Reshaping a nanobody against a Rap1a immunity protein domain

An aspartate sits on one helix of this target, a lone charge between two isoleucines and a turn away from a leucine. Beside that mostly greasy surface runs a loop carrying an arginine and a lysine. The site belongs to a Rap1a immunity protein domain-containing protein from Bradyrhizobium sediminis, and the binder was a 122-residue nanobody. Nothing here was measured: the structures were predicted, and the changes in binding came from a computer model's assessment of them.

Target sequence: MAKPLRLVLAAMISITFSGSVVRAEKVSEVLARTPKKTADFVAYCTDHFGDCRTIIISVDIEHLAESKPHVCTIRSKNNDVATKSIVGWLAQHKEIHGKPTRAGIGAAIKALWPC

Starting nanobody: QVQLVESGGGLVQAGGSLRLSCAASGLTFSDYDMGWFRQAPGKEREFVAAIFDIDFTYYADSVKGRFTISRDNSKNTQYLQMNSLKPEDTAVYYCAAARLYSSLLRGNPDYWGQGTQVTVSS

Here is the predicted structure of the unmutated complex.
Amino acid sequence: MAKPLRLVLAAMISITFSGSVVRAEKVSEVLARTPKKTADFVAYCTDHFGDCRTIIISVDIEHLAESKPHVCTIRSKNNDVATKSIVGWLAQHKEIHGKPTRAGIGAAIKALWPC
Amino acid sequence: QVQLVESGGGLVQAGGSLRLSCAASGLTFSDYDMGWFRQAPGKEREFVAAIFDIDFTYYADSVKGRFTISRDNSKNTQYLQMNSLKPEDTAVYYCAAARLYSSLLRGNPDYWGQGTQVTVSS
């Protein structure tokens, strides 16, 4: 199985960083670190934005592969903005916090980009 | 005018390898999600692999672990490394480009290439 690379963004605050964004090594390793419950995922996103973005986009892609004609999907050309919107929605909807992370992300996508 | 031109197809024995290239003109890869589809004789065109942004990839189950998609944005070129080829991989392979990954994954990209034949003999 080919191993997808993940994007790793070095913090720009360290002002000595002048190069291009260094890519993440493996998407599968990021996905393995996914918190199981939505509440834990929201907390995780505070300190691990790059992982959070990868997880959210990967869940959306998997939903597209599973439920072709009726899946609600992210409709934003800016993945950072989409990620922030999803995490913000999840943080404000405590009723979903006890659900699996994948279900929480799906609910947020459906709410933000209704199909 | 956008053009996607595939190359690297050919005849190879089962277990062999091929590397496909897709060179683009009239667009910048950093603005597009890129992918490969294939169509065997008498079958529907099917998704093979996609590369989103620089390092985010997705593969059909039938090719996971054998195929690797990559891109070089400075050359406006994407690649498909195909290893451990099987006769069932025989198809015309098409390069595809889309502004939205959902359009690409649903088989409705903004642009298609002309295709390159891959034939895997037993």
């Amino acid at each position: 199985m080919a191993k997808p690379l993940r994007l790793v963004l070095a913090a720009m605050i360290s002002i000595t960083f002048s190069g291009s964004v260094v890519r993440a090594e493996k998407v599968s390793e990021v996905l393995a670190r996914t918190p199981k419950k939505t509440a834990d995922f929201v907390a995780y996103c505070t300190d691990h934005f790059g992982d959070c973005r990868t997880i959210i986009i990967s869940v959306d892609i998997e939903h597209l592969a599973e439920s072709k004609p009726h899946v609600c999907t992210i409709r934003s050309k800016n993945n950072d903005v989409a990620t922030k919107s999803i995490v913000g929605w999840l943080a404000q909807h405590k009723e979903i916090h006890g659900k699996p992370t994948r279900a929480g992300i799906g609910a947020a996508i459906k709410a933000l980009w209704p199909c | 005018q956008v053009q996607l031109v595939e190359s690297g197809g050919g005849l190879v024995q089962a277990g062999g390898s091929l590397r496909l290239s897709c060179a683009a003109s009239g667009l910048t890869f950093s603005d597009y999600d890129m992918g490969w589809f294939r169509q065997a004789p008498g079958k529907e065109r099917e998704f093979v692999a996609a590369i989103f942004d620089i390092d985010f990839t997705y593969y059909a189950d039938s090719v996971k672990g054998r195929f690797t998609i990559s891109r070089d944005n400075s050359k406006n070129t994407q690649y498909l490394q195909m290893n451990s080829l099987k006769p069932e991989d025989t198809a015309v392979y098409y390069c595809a480009a889309a502004r939205l990954y959902s359009s690409l994954l649903r088989g409705n990209p903004d642009y298609w290439g002309q295709g390159t034949q891959v034939t895997v003999s037993s």

Numbering is sequential along each chain and follows no antibody scheme. At the start, the nanobody's CDR2 placed F52, F56 and Y58 against target I61, with F56 also reaching V27, I57 and S58. Binder D53 hydrogen-bonded to target N79, and binder D55 formed a salt bridge with target R23. From CDR3, Y101 hydrogen-bonded to the helix aspartate, D60, while R99, S102, L105 and R106 met the helix or the adjoining loop. Each trial was made on the best design so far, called the current lead, and compared with it.

Trial 1. Y101K/L105G, both in CDR3, was a predicted loss for binding. Y101 had lain against target I57, D60, I61 and L64, and L105 had covered I61 and L64. The variant could not be placed reliably on the target. Lysine might seem a natural partner for D60, but the pair of mutations removed much nonpolar surface, and neither could be blamed alone.

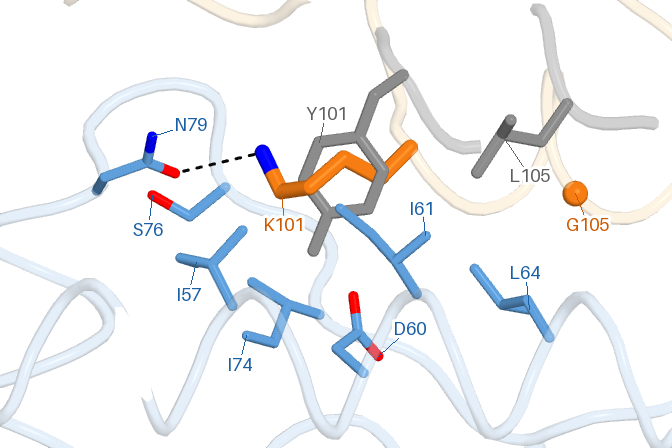
Y101K/L105G near target I57, D60, I61 and L64, with old side chains in gray, new ones in orange and target residues in blue. The close-ups each come from a single predicted structure, whose polar contacts are dashed; some don't hold up in repeat predictions, and the text doesn't count them.

Trial 2. For the D53K variant, the predicted verdict was a greatly improved binder. This CDR2 position gave up its hydrogen bond to target N79, and the lysine only grazed K77 and N79. The nanobody shifted: F56 gained target E62, while Y58 and L105 left I61 and S102 left L64. These contacts did not explain so large a gain, and a lysine beside target K77 was no obvious charge match. D53K was carried forward.

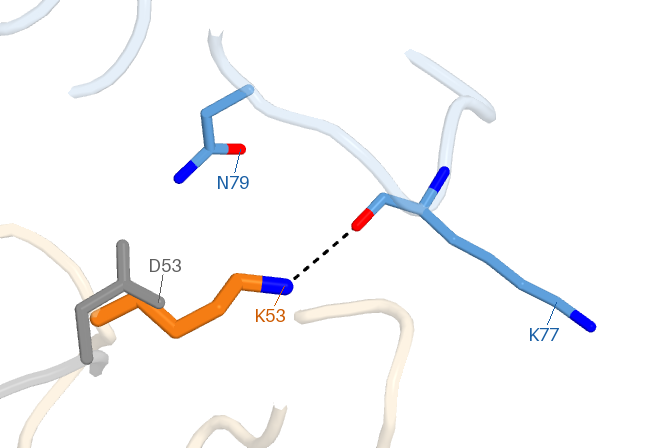
D53K beside target K77 and N79.

Trial 3. When D55G was introduced in CDR2, the model's verdict was impaired binding. In the current lead, D55 only brushed target V27, and glycine did the same. Farther away, binder R99 lost its contact with target K77. Glycine may have loosened the loop, although the local contacts offered little explanation.

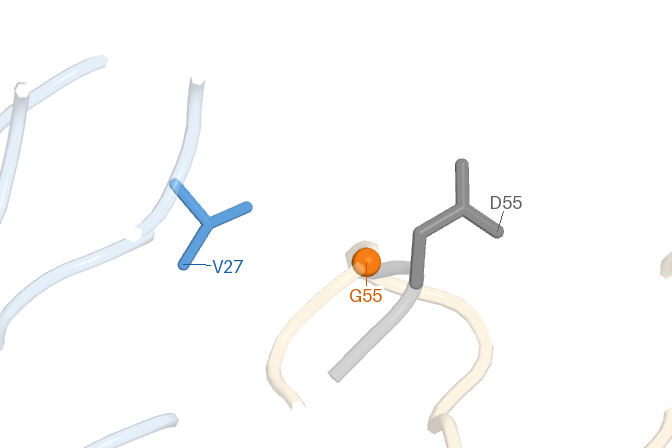
D55G next to target V27.

Trial 4. L100Y/Y101L was a large loss for predicted binding. The mutations swapped two CDR3 neighbours: L100 had rested on target R75, S76 and K77, and Y101 on the helix around D60. No dependable binding pose emerged. The loop had the same composition as before, which suggested that the placement of ring and leucine mattered.

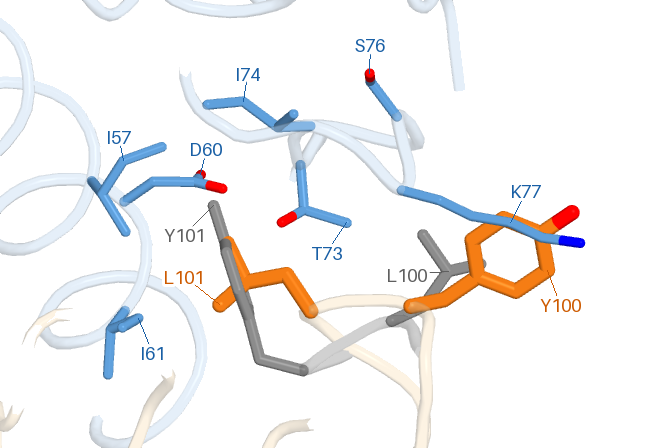
L100Y/Y101L laid onto the earlier design's pose, with target I57, D60, I61, S76 and K77.

Trial 5. The I54L/Y101H variant came out as a severely impaired binder in the model. In CDR2, position 54 moved from target I57 to R53. Histidine at 101 kept the hydrogen bond to D60 and still touched I57 and I61, but no longer packed against D60 or L64. Binder S102 picked up L64 and T73, while F56 lost E62. Either mutation could have done the damage, but keeping the hydrogen bond was not enough.

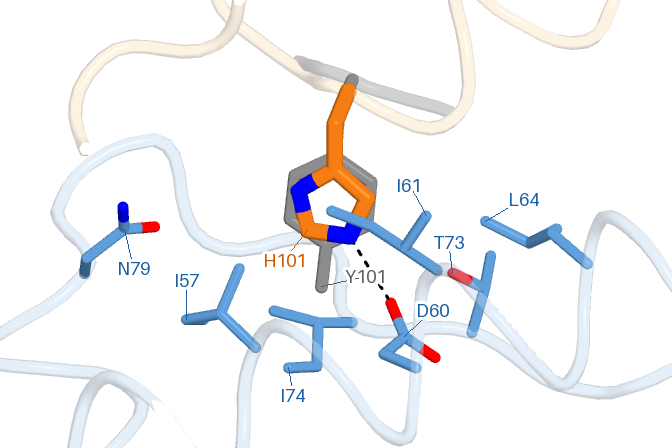
Y101H among target I57, D60, I61 and L64.

Trial 6. With Y58N introduced, the forecast was a steep drop in binding. The CDR2 tyrosine had leaned on target A65, which the shorter, polar asparagine hardly reached. Alanine offers only a methyl group, so a broad ring was probably better suited to covering it. The penalty was larger than this modest contact would suggest.

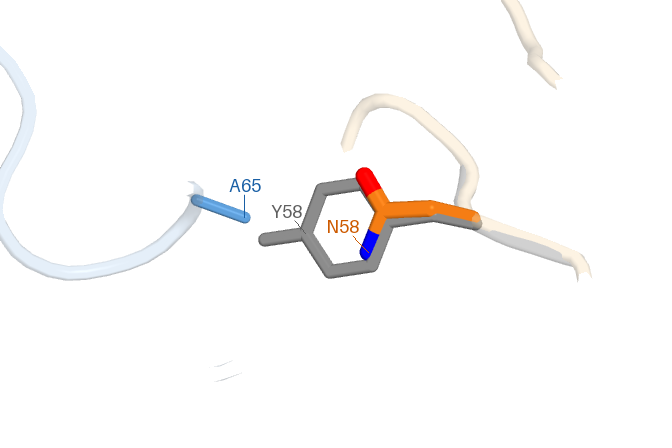
Y58N near target A65, with the old binder laid onto the new pose.

Trial 7. F56L/R106G was a gain for computed binding. In CDR2, F56 had touched target V27, I61 and E62; leucine kept the first two and exchanged E62 for S58. In CDR3, R106 had only skimmed target L64, H70, V71 and T73, and glycine made no lasting contact. The pose moved, bringing binder I54 against S58. A smaller hydrophobe may have let CDR2 settle against the helix, though the credit could not be divided. Both mutations joined D53K in the current lead.

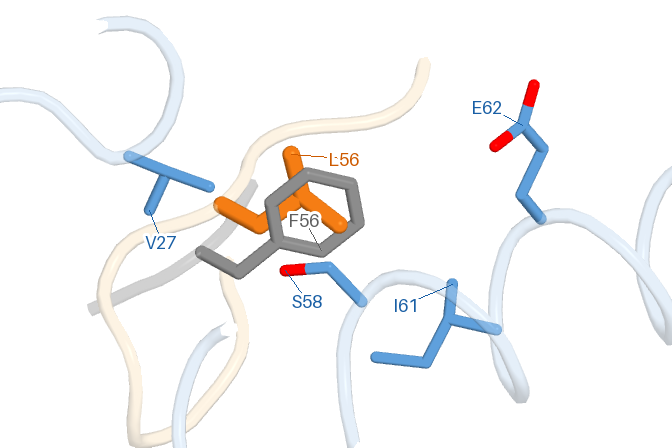
F56L among target V27, S58, I61 and E62.

Trial 8. The verdict on the L100G variant was a much weaker predicted binder. Leucine had spanned target R75, S76 and K77, whereas glycine held none of them. The nanobody shifted, and its I54 and R99 lost target S58 and K77, respectively. Arginine and lysine have long hydrocarbon stems, so even this charged loop probably rewarded a nonpolar partner. Glycine may also have made CDR3 floppier.

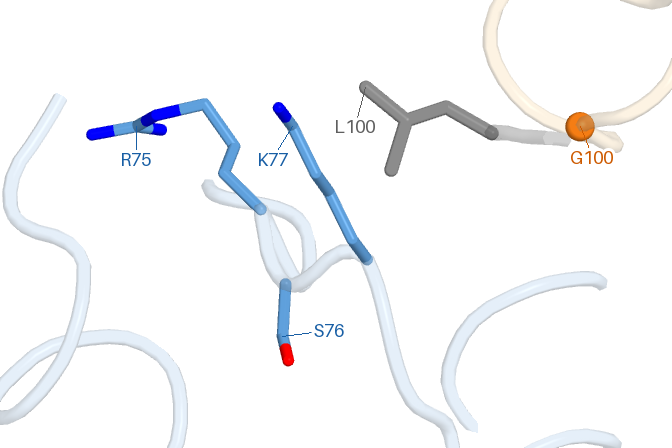
L100G facing target R75, S76 and K77.

Trial 9. Once F52L/L105D was introduced, the prediction was heavy impairment. F52 in CDR2 had packed against target I61, and L105 in CDR3 against L64. The model found no trustworthy pose for the variant. Shrinking one hydrophobe while putting a charge beside a target leucine plausibly spoiled the greasy contact, but the two effects were not separated.

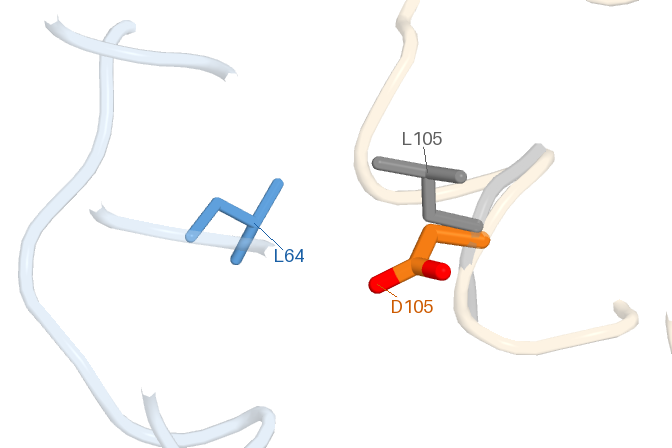
L105D near target L64, with the variant laid onto the earlier design's pose.

Trial 10. F52E/L105Y was a major predicted loss for binding. The same contacts with target I61 and L64 were at stake, and again no convincing complex formed. This time the charge replaced the ring facing I61, and a bulkier side chain replaced the leucine facing L64. Poor burial of glutamate, crowding by tyrosine or both could have been responsible.

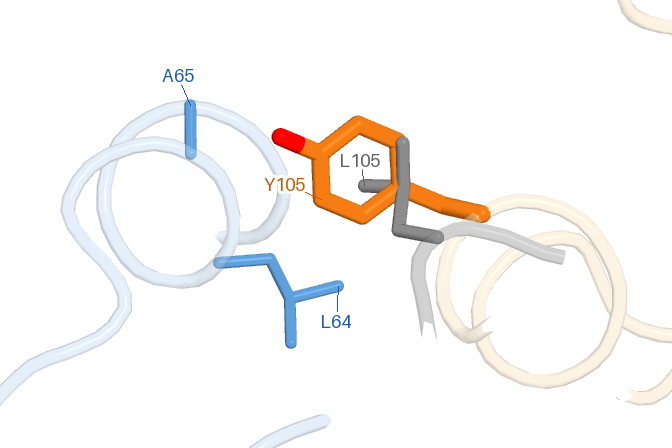
L105Y beside target L64 and A65.

Trial 11. The L56F/Y58F variant was judged an impaired binder by the model. Restoring phenylalanine at 56 kept target V27 and I61 but traded S58 back for E62. F58 still lay on A65, now without a hydroxyl. The result was consistent with a preference for leucine at 56, although the missing hydroxyl could also have mattered.

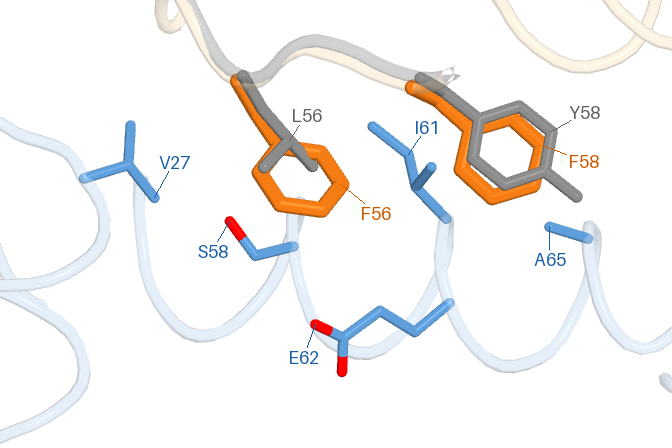
L56F/Y58F with target V27, S58, I61, E62 and A65.

Trial 12. When Y101W was introduced, the computed verdict was severe impairment. Tyrosine had fitted among target I57, I61 and L64 while bonding to D60; with tryptophan, the nanobody had no reliable placement. Tryptophan is aromatic and can donate a hydrogen bond, but its wider ring system and differently positioned donor probably did not suit this space.

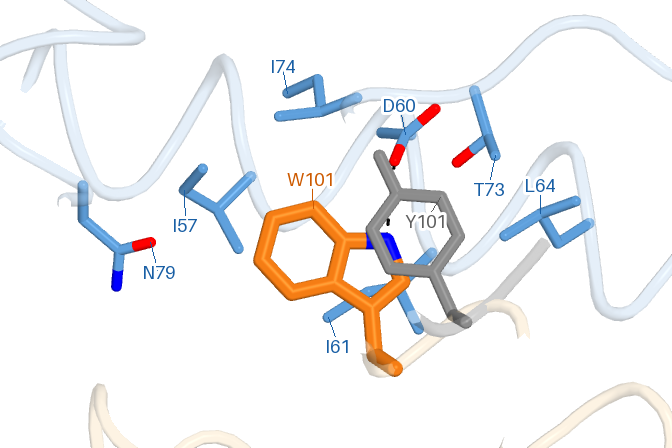
Y101W among target I57, D60, I61 and L64.

Trial 13. Y101F was a large loss for modelled binding. It removed only the hydroxyl that had bonded to target D60, yet the pose became uncertain. The likely lesson was that a ring covering this aspartate also had to supply a polar partner, since shielding a carboxylate from water without one is costly.

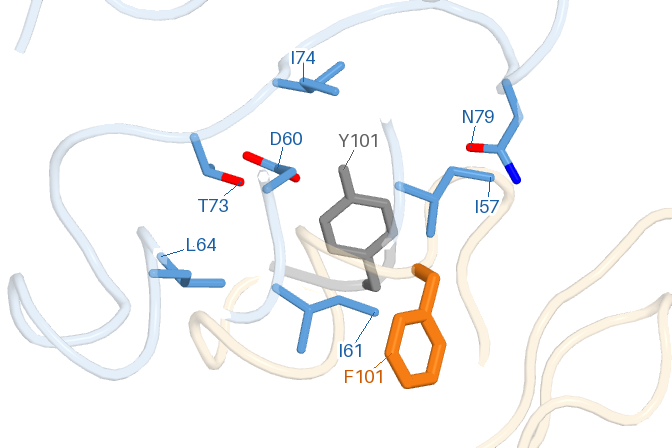
Y101F with target D60 and nearby I57, I61 and L64.

Trial 14. For the K53L variant, the prediction was an impaired binder. Lysine had lightly touched target K77 and N79, while leucine brushed only N79, and binder L100 lost target S76. With aspartate also inferior here, lysine's reach or charge may have helped position the loops, but such faint contacts could not establish why.

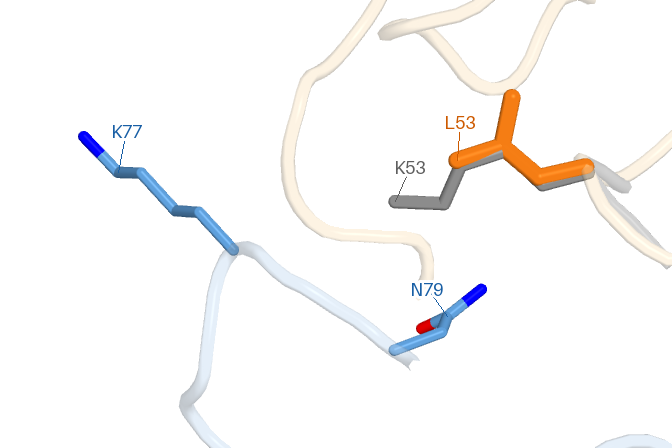
K53L beside target K77 and N79.

Trial 15. With L56I/Y58K introduced, binding was expected to weaken. Isoleucine kept target I61 and gained I57, but let go of V27 and S58. Lysine at 58 exchanged packing on A65 for a salt bridge with E62. As the pose shifted, binder I54 moved from target S58 to R53, and binder R99 came close to the like charge of target K77. The new salt bridge apparently did not make up for the rearrangement.

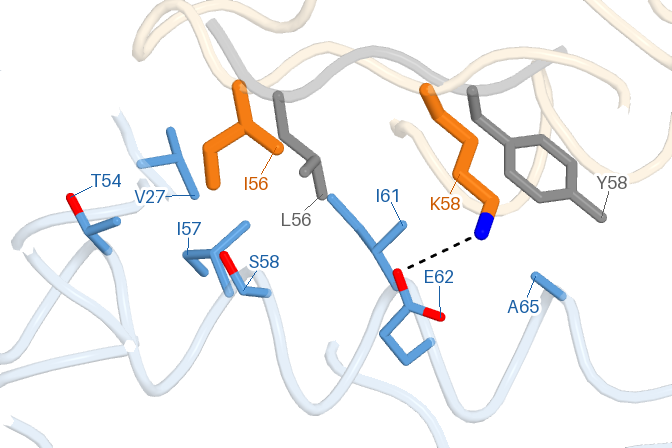
L56I/Y58K with target V27, I57, S58, I61, E62 and A65.

Trial 16. L56Y/R99V was about neutral for predicted binding. Tyrosine kept the leucine's contacts with target V27, S58 and I61, and added packing and a hydrogen bond with E62. In CDR3, valine rested on target K77 as arginine had. Both may have been tolerated, or one may have offset the other. The current lead stayed as it was.

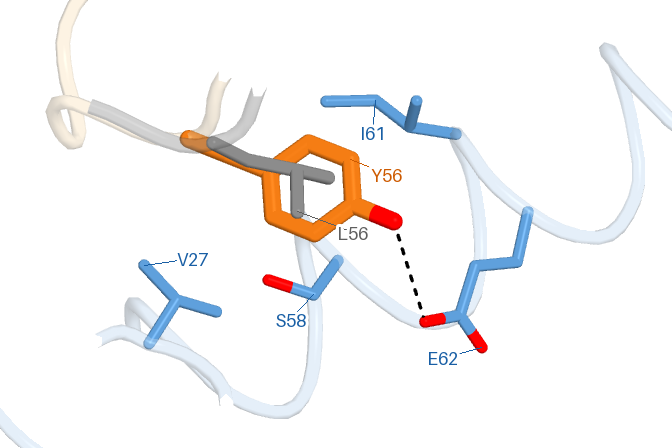
L56Y among target V27, S58, I61 and E62.

Trial 17. The Y101R variant earned a computed verdict of greatly impaired binder. Arginine formed a salt bridge with target D60, hydrogen-bonded to N79 and kept I57 and L64, but lost the tyrosine's packing on D60 and I61. Binder I54 and L56 left target S58, gaining N79 and I57 respectively, and binder R99 sat near the positive charge of K77. Charge pairing seemed a poor substitute for a well-fitted ring.

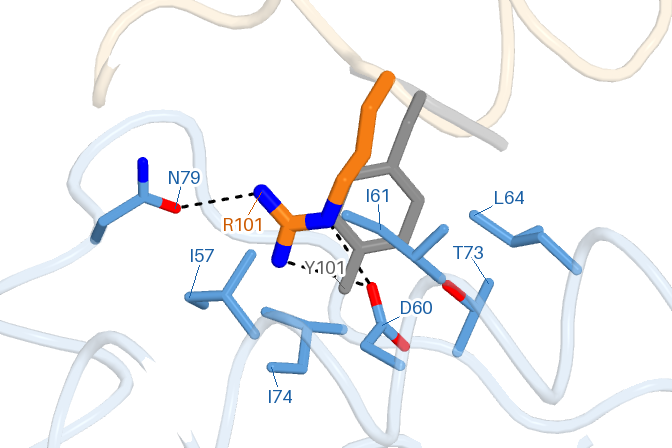
R101 replacing Y101 near target I57, D60, I61, L64 and N79.

Trial 18. When R99A/G106R was introduced in CDR3, the predicted verdict was improvement. Alanine still touched target K77, without bringing a positive charge near it. Where glycine had made no stable contact, the restored R106 hydrogen-bonded to the backbone of target P69 and V71. Relief of repulsion and the added bonds were both plausible contributors, though neither was tested alone. Both mutations were kept.

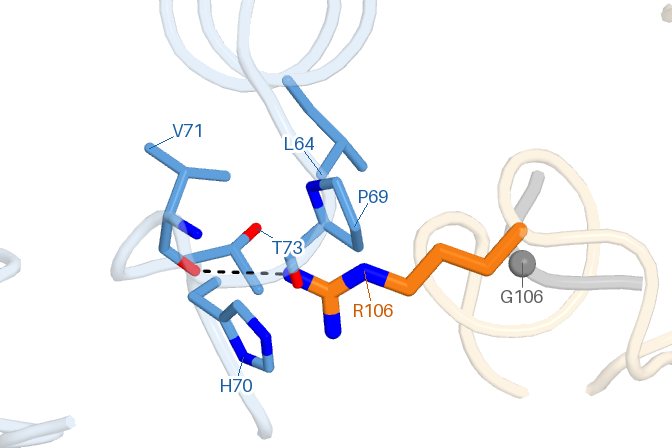
G106R with target L64, P69, H70, V71 and T73.

That last variant was the best overall, with a confidently modelled interface and far better predicted binding than the start. Because position 106 had returned to arginine, its net mutations were D53K/F56L/R99A.

Final nanobody: QVQLVESGGGLVQAGGSLRLSCAASGLTFSDYDMGWFRQAPGKEREFVAAIFKIDLTYYADSVKGRFTISRDNSKNTQYLQMNSLKPEDTAVYYCAAAALYSSLLRGNPDYWGQGTQVTVSS

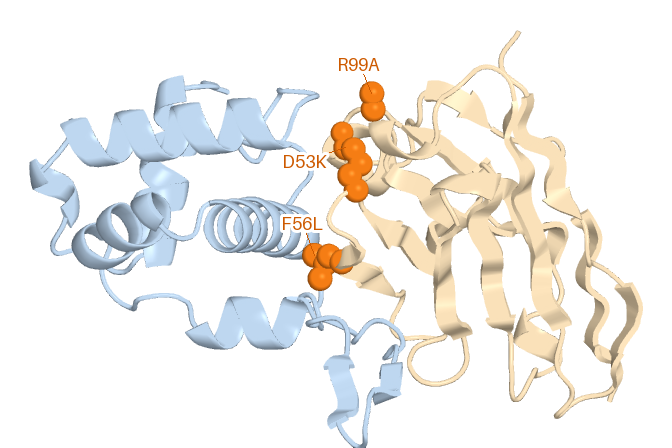
The final complex, with the target in pale blue, the binder in pale orange and the side chains that differ from the start as orange spheres.

For this target, the predictions favored a tyrosine at binder position 101 above all, with its ring against target I57, I61 and L64 and its hydroxyl on D60. Every replacement tried fared worse, including those that kept a bond to the aspartate. Around it, they favored leucine at 100 against the target's R75–K77 stretch and tyrosine at 58 over A65. The best design also kept hydrophobic F52, I54 and L105 on the helix, although these were only ever changed in pairs of mutations.

Toward the edges, the predictions favored lysine at binder position 53, which finally bonded to the backbone of target K77, and aspartate over glycine at 55. With less certainty, they supported leucine at 56, a small neutral residue at 99 and an arginine at 106 reaching the target backbone. They argued against glycine where a leucine did the packing, against charges facing target I61 or L64, and against giving up a fitted ring for a salt bridge.